# Side-chain swaps in a nanobody against O13800

A methionine sits at the heart of this site on the target, the protein with UniProt accession O13800. It lies on a strand whose backbone is open to hydrogen bonding, beside a helix bearing acidic side chains.

Target sequence: MNQVTQFSGNSANLMLYWILKSYYSRFDRIMWIDTLGTFNPAALPLPCLEKTMLVRSFDAQGLKDAVDELESNLKSSEDQAYALCIDSFSNPIGLLMAQGNISFAHAFMMTLGRKCRILTRKFRLAVYLSTSLVYIKQLHLSKPALGNSWPFCLDHSYILEDQQHNKCLVHCNQSRKDLLGCSQLFLLLKGSFTHEYLTIDFYNGTPVSVSSKLHVSPSLYHSSTLNSPS

Starting nanobody: DVQLVESGGGLVQPGGSLRLSCAASGRTFSSYAVGWFRQAPGKEREFIGAISGSGGSTYYAVSEKGRFTISRDNSKNTLYLQMNSLRPEDTAVYYCAAKEYFTAVWYSDYDYWGQGTLVTVSS

Here is the predicted structure of the unmutated complex.
Amino acid sequence: MNQVTQFSGNSANLMLYWILKSYYSRFDRIMWIDTLGTFNPAALPLPCLEKTMLVRSFDAQGLKDAVDELESNLKSSEDQAYALCIDSFSNPIGLLMAQGNISFAHAFMMTLGRKCRILTRKFRLAVYLSTSLVYIKQLHLSKPALGNSWPFCLDHSYILEDQQHNKCLVHCNQSRKDLLGCSQLFLLLKGSFTHEYLTIDFYNGTPVSVSSKLHVSPSLYHSSTLNSPS
Amino acid sequence: DVQLVESGGGLVQPGGSLRLSCAASGRTFSSYAVGWFRQAPGKEREFIGAISGSGGSTYYAVSEKGRFTISRDNSKNTLYLQMNSLRPEDTAVYYCAAKEYFTAVWYSDYDYWGQGTLVTVSS
């Protein structure tokens, strides 16, 4: 709650469905901005759908209009808890950049991201975003799209790494450290990390197996962490 | 001011499809956000969905599970509701509504309303 959280990777939208399935009872209203046309209502329970407004917006202006509409709803319902899901945030921004005015697209993105963060501070709002990954050959790794300034709009960022058998590892992008011989999952709960260890199987878009354990001290291969157990 | 007139209602069998139209007259239609509501006998008015003045964003209450599609044609000053896979519980009076300022679409706070068109879904 009161935070902007990003999930990056091919399975990022499944994390958005998982979050809503897990936490919809904590929200009075849900807005889902679908920029890809891929929203699947069968992935959510009926009580969740009954409080969900689906917005179809296929360009950057439509995405901005939807956020402006959310702001109006927040002002009209100050005591209500809201969730905003954007699947995907990176697609309409990428289309705007492809039109050739990259400076405008970057300013548009940063203005919209800052607005989302301001709204989470002013109102009872949680924001969950999906973005794509970009492979960086020189570093032999993938990182979230949208460049080096974008993380200033985020409170949390997670990278989803697809595994065999419909499993996915979720790494904390900003503070994730490797565990003792195992890359395992932090579970995002209420906009903060839990000290839990979780494997998510994406069979039918839900976790199939979950294991918890206390997070061991910072990984030897990670330079920093926001969520390391102290 | 804008005046709104719905049409296209009628009797349809379960599983059928129906397209409702809402003709707008008066001020420039493109300056309004417009939406569809319905009211079944003995029930409160229910929001179905809306579309921005530009047409860039469409908003849906998801309880219909994607059976309804909203569109607008600003050159004809017309709002449309395409309804597919109709069920007896879709029987209602369907209203179009318009709002000069795009605010809280979850609230029935629209400025201008049509008189309604009846849709009956029955075998």

Every structure and outcome here is computed, and none is measured. Numbering is sequential along each chain, not an antibody scheme.

That methionine, Met53, initially touches the binder's Phe47, Tyr59 and Trp106. Binder Thr58 and Tyr60 pair backbone to backbone with target Arg56 and Leu54, while the CDR3 loop reaches the helix around target Glu69. Each variant is compared with its parent, the best design so far.

## Val105Ile/Trp106Ser/Ser108Glu

Predicted binding is probably weaker with Val105Ile/Trp106Ser/Ser108Glu, so the parent stays. In CDR3, Trp106 spreads across a target patch including Arg29, Met31, Met53 and Tyr82, which the small serine abandons. Binder Ile105 reaches target Met53 but gives up the backbone hydrogen bond to Glu69, and binder Glu108 finds no lasting partner. Losing the ring is a plausible cost, though no swap is isolated.

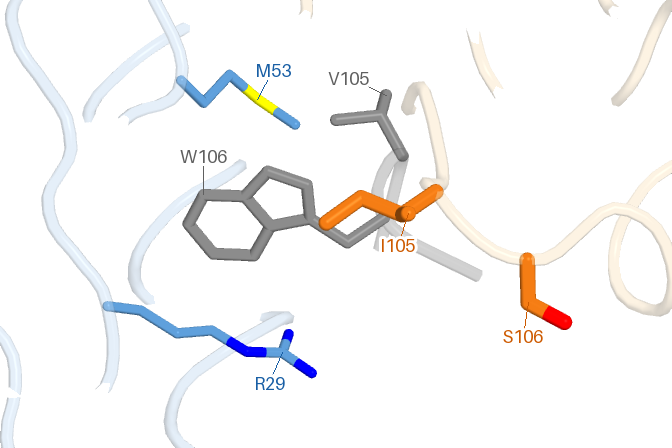
Trp106Ser and Val105Ile, with old side chains in gray, new ones in orange, and target Arg29 and Met53 in blue. Throughout, dashed lines are the polar contacts of just the one model drawn; the description keeps to bonds found in a majority of the models.

## Ala104Arg/Trp106Ser

Ala104Arg/Trp106Ser is expected to be a slightly weaker binder and is set aside. Binder Arg104 keeps the backbone hydrogen bond to target Glu69 and adds contact with Asn73. Serine again leaves the tryptophan's patch, and the long arginine may compensate only in part.

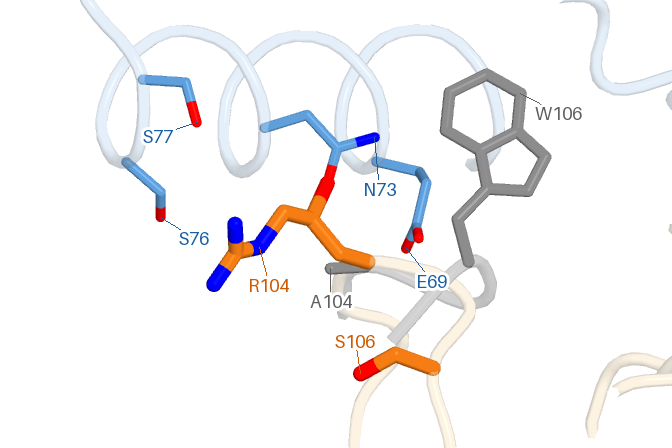
Trp106Ser and Ala104Arg near target Glu69, Asn73, Ser76 and Ser77.

## Val62Leu/Trp106Phe

With Val62Leu/Trp106Phe, predicted affinity is higher, and this variant becomes the parent. Framework Leu62 occupies the same largely hydrophobic pocket as valine, formed by target Phe39, Leu49, Thr52 and Leu54, and adds a backbone hydrogen bond to Thr52. Nearby, binder Tyr60 settles against target Leu54, and binder Lys65 against Leu46 and Leu49.

Of the tryptophan's target partners, Phe106 retains only Asn73. A closer framework fit may outweigh that loss, but the two swaps cannot be credited separately.

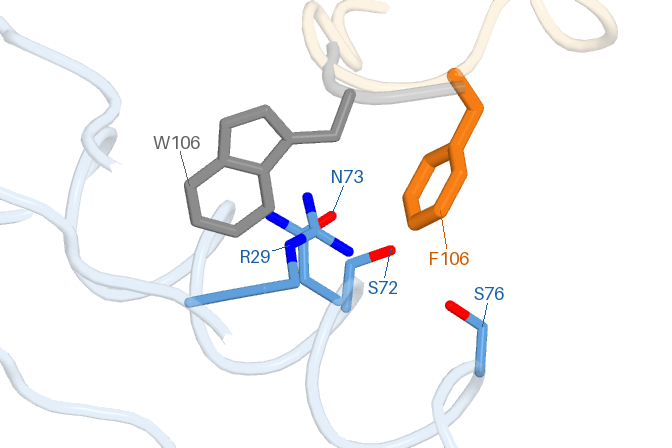
Trp106Phe beside target Arg29, Ser72, Asn73 and Ser76.

## Leu62Ile/Phe106Ser

Leu62Ile/Phe106Ser probably lowers predicted affinity and is not kept. The nanobody docks differently: Ile62 leaves the pocket for target Ser72, Lys65 loses its leucine partners, and Ser106 makes no stable contact. Isoleucine branches closer to the backbone than leucine and may fit less well, although the missing ring could also explain the move.

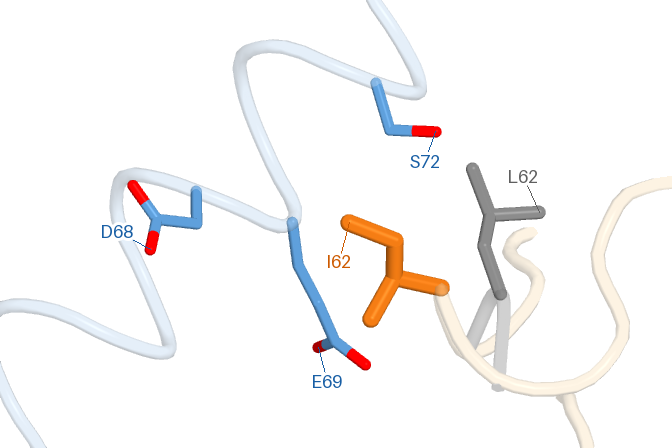
Leu62Ile with target Asp68, Glu69 and Ser72.

## Leu62Ile/Lys65Trp/Phe106Ser

Predicted binding is far weaker for Leu62Ile/Lys65Trp/Phe106Ser, and the parent stands. Binder Ile62 touches the pocket but lacks the backbone bond to target Thr52, while binder Ser106 lets go of Asn73. The bulky Trp65 meets target Pro41 instead of Leu46 and Leu49. Because the whole binder also moves, these changes may act together.

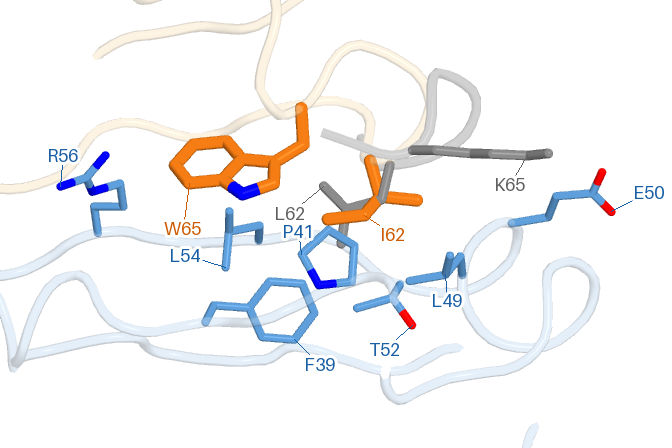
Leu62Ile and Lys65Trp among target Phe39, Pro41, Leu49, Thr52 and Leu54.

## Tyr59Phe/Leu62Ile/Phe106Ser

Tyr59Phe/Leu62Ile/Phe106Ser is predicted to be harmful, with some doubt, and is dropped. In a repositioned binder, CDR2 residue 59 keeps target Met53 but trades Val55 and Glu69 for Arg29 and Thr52. Binder Ile62 again lands on target Ser72. All three variants sharing Leu62Ile/Phe106Ser move, which points to that pair more than to the lost hydroxyl.

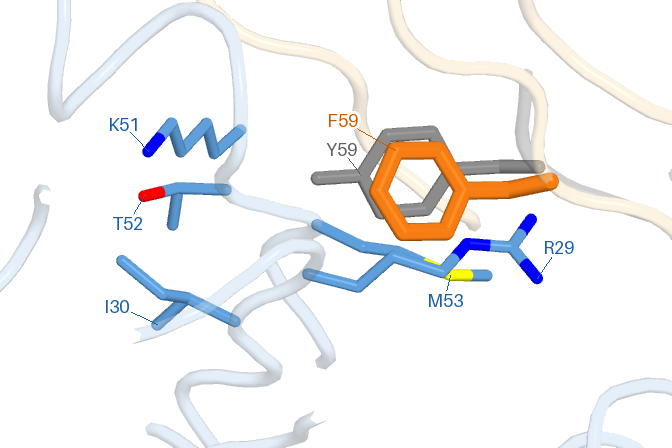
Tyr59Phe near target Arg29, Thr52 and Met53.

## Thr58Glu/Tyr59Phe/Phe102Thr/Thr103Arg

Thr58Glu/Tyr59Phe/Phe102Thr/Thr103Arg is expected to be a stronger binder, and all four swaps carry forward. Binder Glu58 preserves the backbone pairing with target Arg56, adds a salt bridge to its positive side chain, and touches Phe58. Binder Phe59 adds target Ala66 to the tyrosine's contacts, and binder Gly56 extends the backbone pairing to target Phe58.

In CDR3, positions 102 and 103 go from grazing the helix to having no persistent partner. The gain therefore seems to arise in CDR2, though no single swap is shown to cause it.

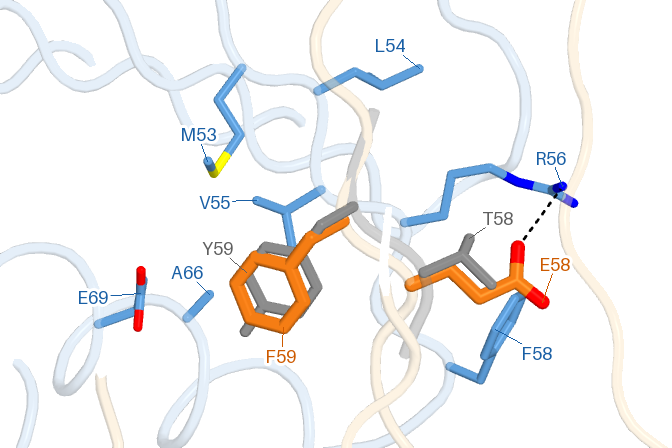
Tyr59Phe and Thr58Glu with target Met53, Val55, Arg56, Phe58, Ala66 and Glu69.

## Thr102Phe

The reversal Thr102Phe weakens predicted binding, so threonine stays. Neither side chain holds onto the target, and direct contacts do not explain the result. The effect may pass through the shape of CDR3, where Phe106 loses a backbone hydrogen bond to target Glu69 even as other contacts form.

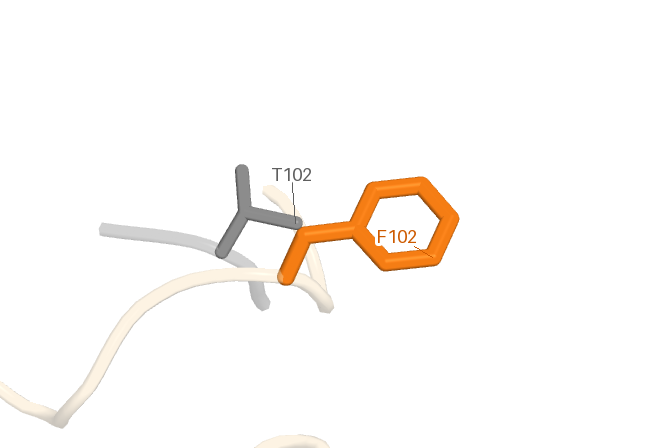
Thr102Phe, with no target residue near enough to be drawn.

## Gly56Ser/Phe59Tyr

Predicted affinity is about unchanged by Gly56Ser/Phe59Tyr, and the parent is retained. Binder Ser56 makes the same backbone bond to target Phe58 as glycine, while Tyr59 loses touch with target Ala66. The salt bridge to target Arg56 disappears, but another forms between binder Arg103 and target Asp68, perhaps balancing it.

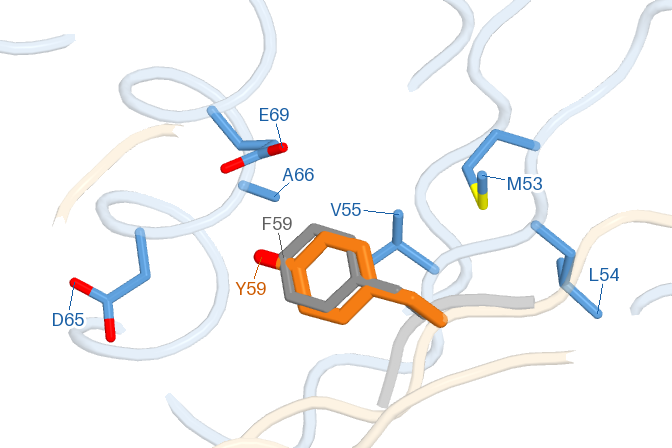
Phe59Tyr beside target Met53, Val55, Ala66 and Glu69.

## Ser54Arg/Phe59Tyr

Ser54Arg/Phe59Tyr is predicted to be helpful and gives the new parent. In CDR2, Ser54's hydrogen bond to target Asp65 becomes a salt bridge from Arg54, matching a positive charge to the acidic helix. Binder Tyr59 again gives up target Ala66, while binder Phe106 gains Met31 and Met53. Since Phe59Tyr also appears in the preceding neutral pair, arginine is the likelier contributor.

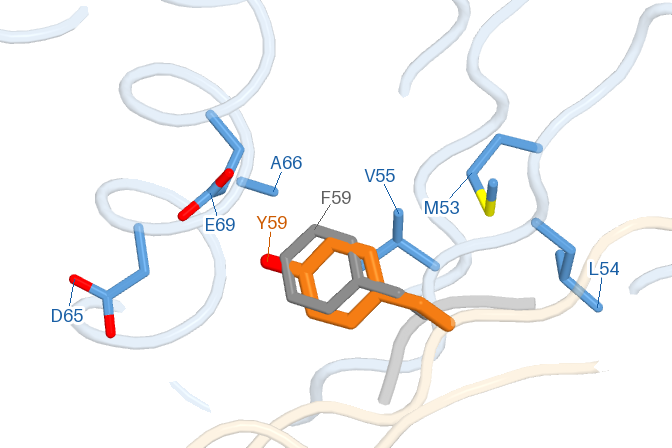
Phe59Tyr with target Met53, Val55, Asp65, Ala66 and Glu69.

## Ser57Thr/Tyr59Phe

Ser57Thr/Tyr59Phe leaves predicted binding much the same and is not adopted. The binder's Ser57 hydrogen-bonds to the target's own Ser57; threonine instead rests against that residue and Gly62, and bonds to Asp65. Binder Phe59 touches more of the helix, but Arg54 loses its salt bridge to target Asp65. The gains and losses appear to cancel.

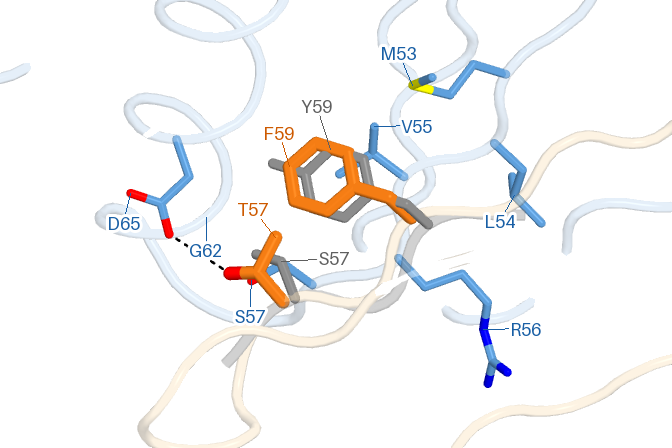
Tyr59Phe and Ser57Thr near target Met53, Val55, Ser57, Gly62 and Asp65.

## Leu62Val/Val105Met

Predicted affinity is lower with Leu62Val/Val105Met, so neither swap is kept. Binder Val62 retains the pocket contacts and backbone bond, even adding target Met53, and residue 105 only brushes target Glu69 either way. However, binder Tyr59 loses Met53 and Glu69. The shorter valine may seat this stretch differently, though methionine could share the blame.

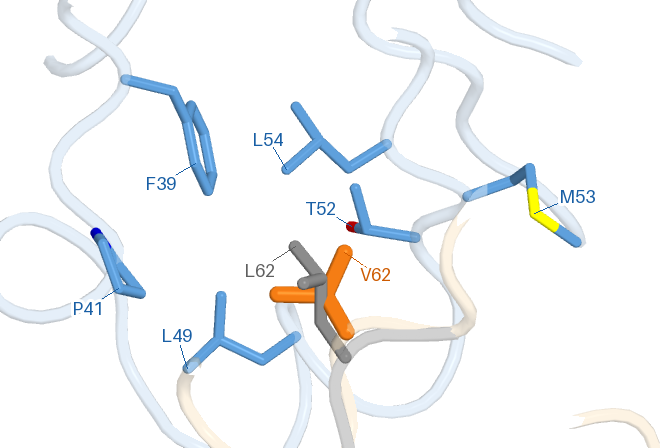
Leu62Val among target Phe39, Leu49, Thr52, Met53 and Leu54.

## Lys65Tyr/Ala104Leu

Lys65Tyr/Ala104Leu is expected to be a weaker binder, leaving the parent in place. Framework Tyr65 meets target Leu46 and Leu49, as lysine does. In CDR3, Leu104 presses against target Asp68 and Glu69, where alanine only skims the helix, and binder Tyr59 loses Met53 and Glu69. Covering acidic groups with a hydrophobic side chain may be costly, but that swap is not tested alone.

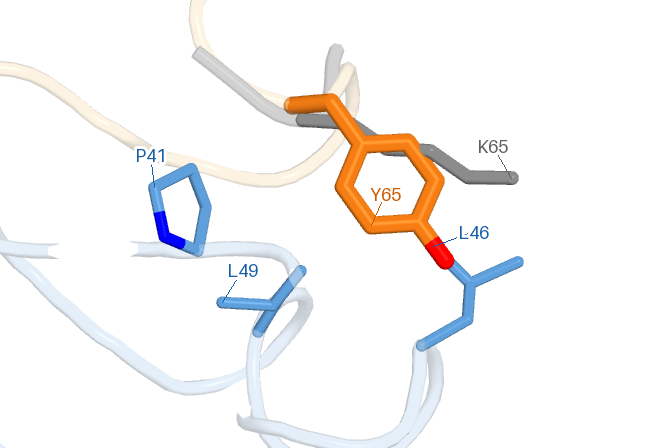
Lys65Tyr beside target Pro41, Leu46 and Leu49.

## Glu58Trp

Glu58Trp is predicted to be harmless but no real gain, and glutamate stays. The backbone bond to target Arg56 survives, while the salt bridge gives way to tryptophan lying against target Arg56 and Phe58. Aromatic rings associate well with both, which may repay the lost charge pair.

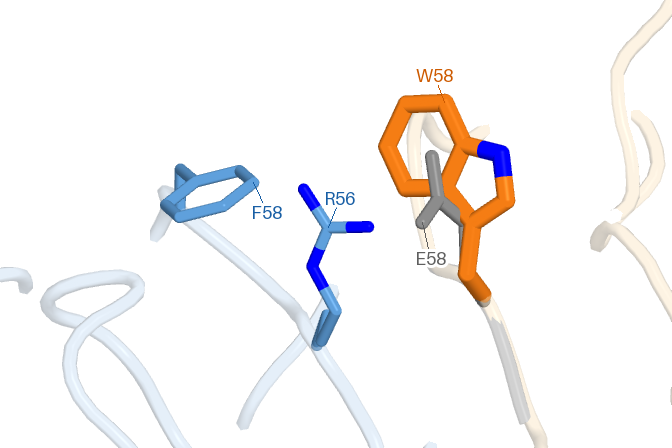
Glu58Trp with target Arg56 and Phe58.

## Gly56Asn

With Gly56Asn, predicted binding is about level, and the parent is unchanged. Glycine makes only glancing contact in this parent, whereas asparagine pairs with the backbone of target Phe58 and hydrogen-bonds to Asp59. Binder Arg103 gains salt bridges too, but Phe106 loses target Met31, Met53 and Glu69, possibly offsetting the additions.

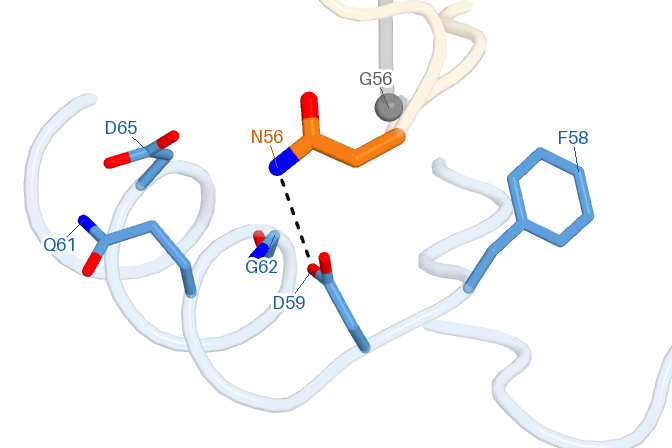
Gly56Asn near target Phe58, Asp59, Gln61, Gly62 and Asp65.

## The resulting design and what the target favors

The best design is the Ser54Arg/Phe59Tyr variant, which differs from the start by Ser54Arg/Thr58Glu/Val62Leu/Phe102Thr/Thr103Arg/Trp106Phe. Its predicted binding is far stronger than the starting nanobody's, and its interface is modelled with confidence.

Final sequence: DVQLVESGGGLVQPGGSLRLSCAASGRTFSSYAVGWFRQAPGKEREFIGAISGRGGSEYYALSEKGRFTISRDNSKNTLYLQMNSLRPEDTAVYYCAAKEYTRAVFYSDYDYWGQGTLVTVSS

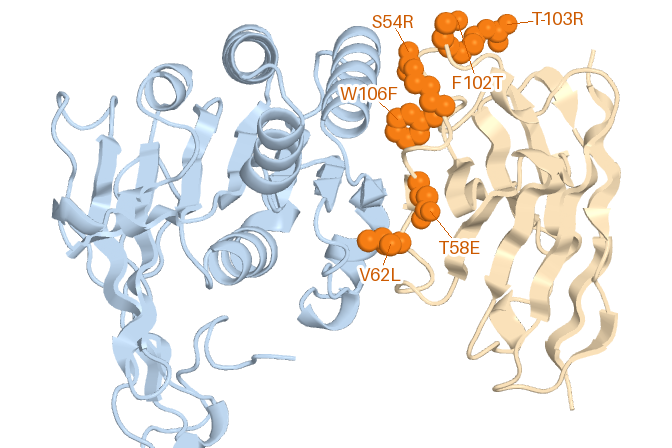
The final complex, with the target in pale blue, the binder in pale orange, and side chains that differ from the start as orange spheres.

The predictions favor a binder that pairs its backbone at positions 58, 60 and 62 with target Arg56, Leu54 and Thr52. Along that stretch, they favor leucine at 62 for the hydrophobic pocket, tyrosine or phenylalanine at 59 over target Met53 and Val55, and glutamate or tryptophan at 58 beside target Arg56. Around it, the preferred design has arginine at 54 facing target Asp65, lysine at 65 against target Leu46 and Leu49, and an aromatic ring at 106 near target Met31 and Met53.

They disfavor phenylalanine in place of threonine at 102. On the evidence of combined swaps only, they also argue against serine at 106, isoleucine or valine at 62, large aromatics at 65 and leucine at 104. Extra contacts from positions 56 and 57 bring no predicted gain in variants that lose contacts elsewhere.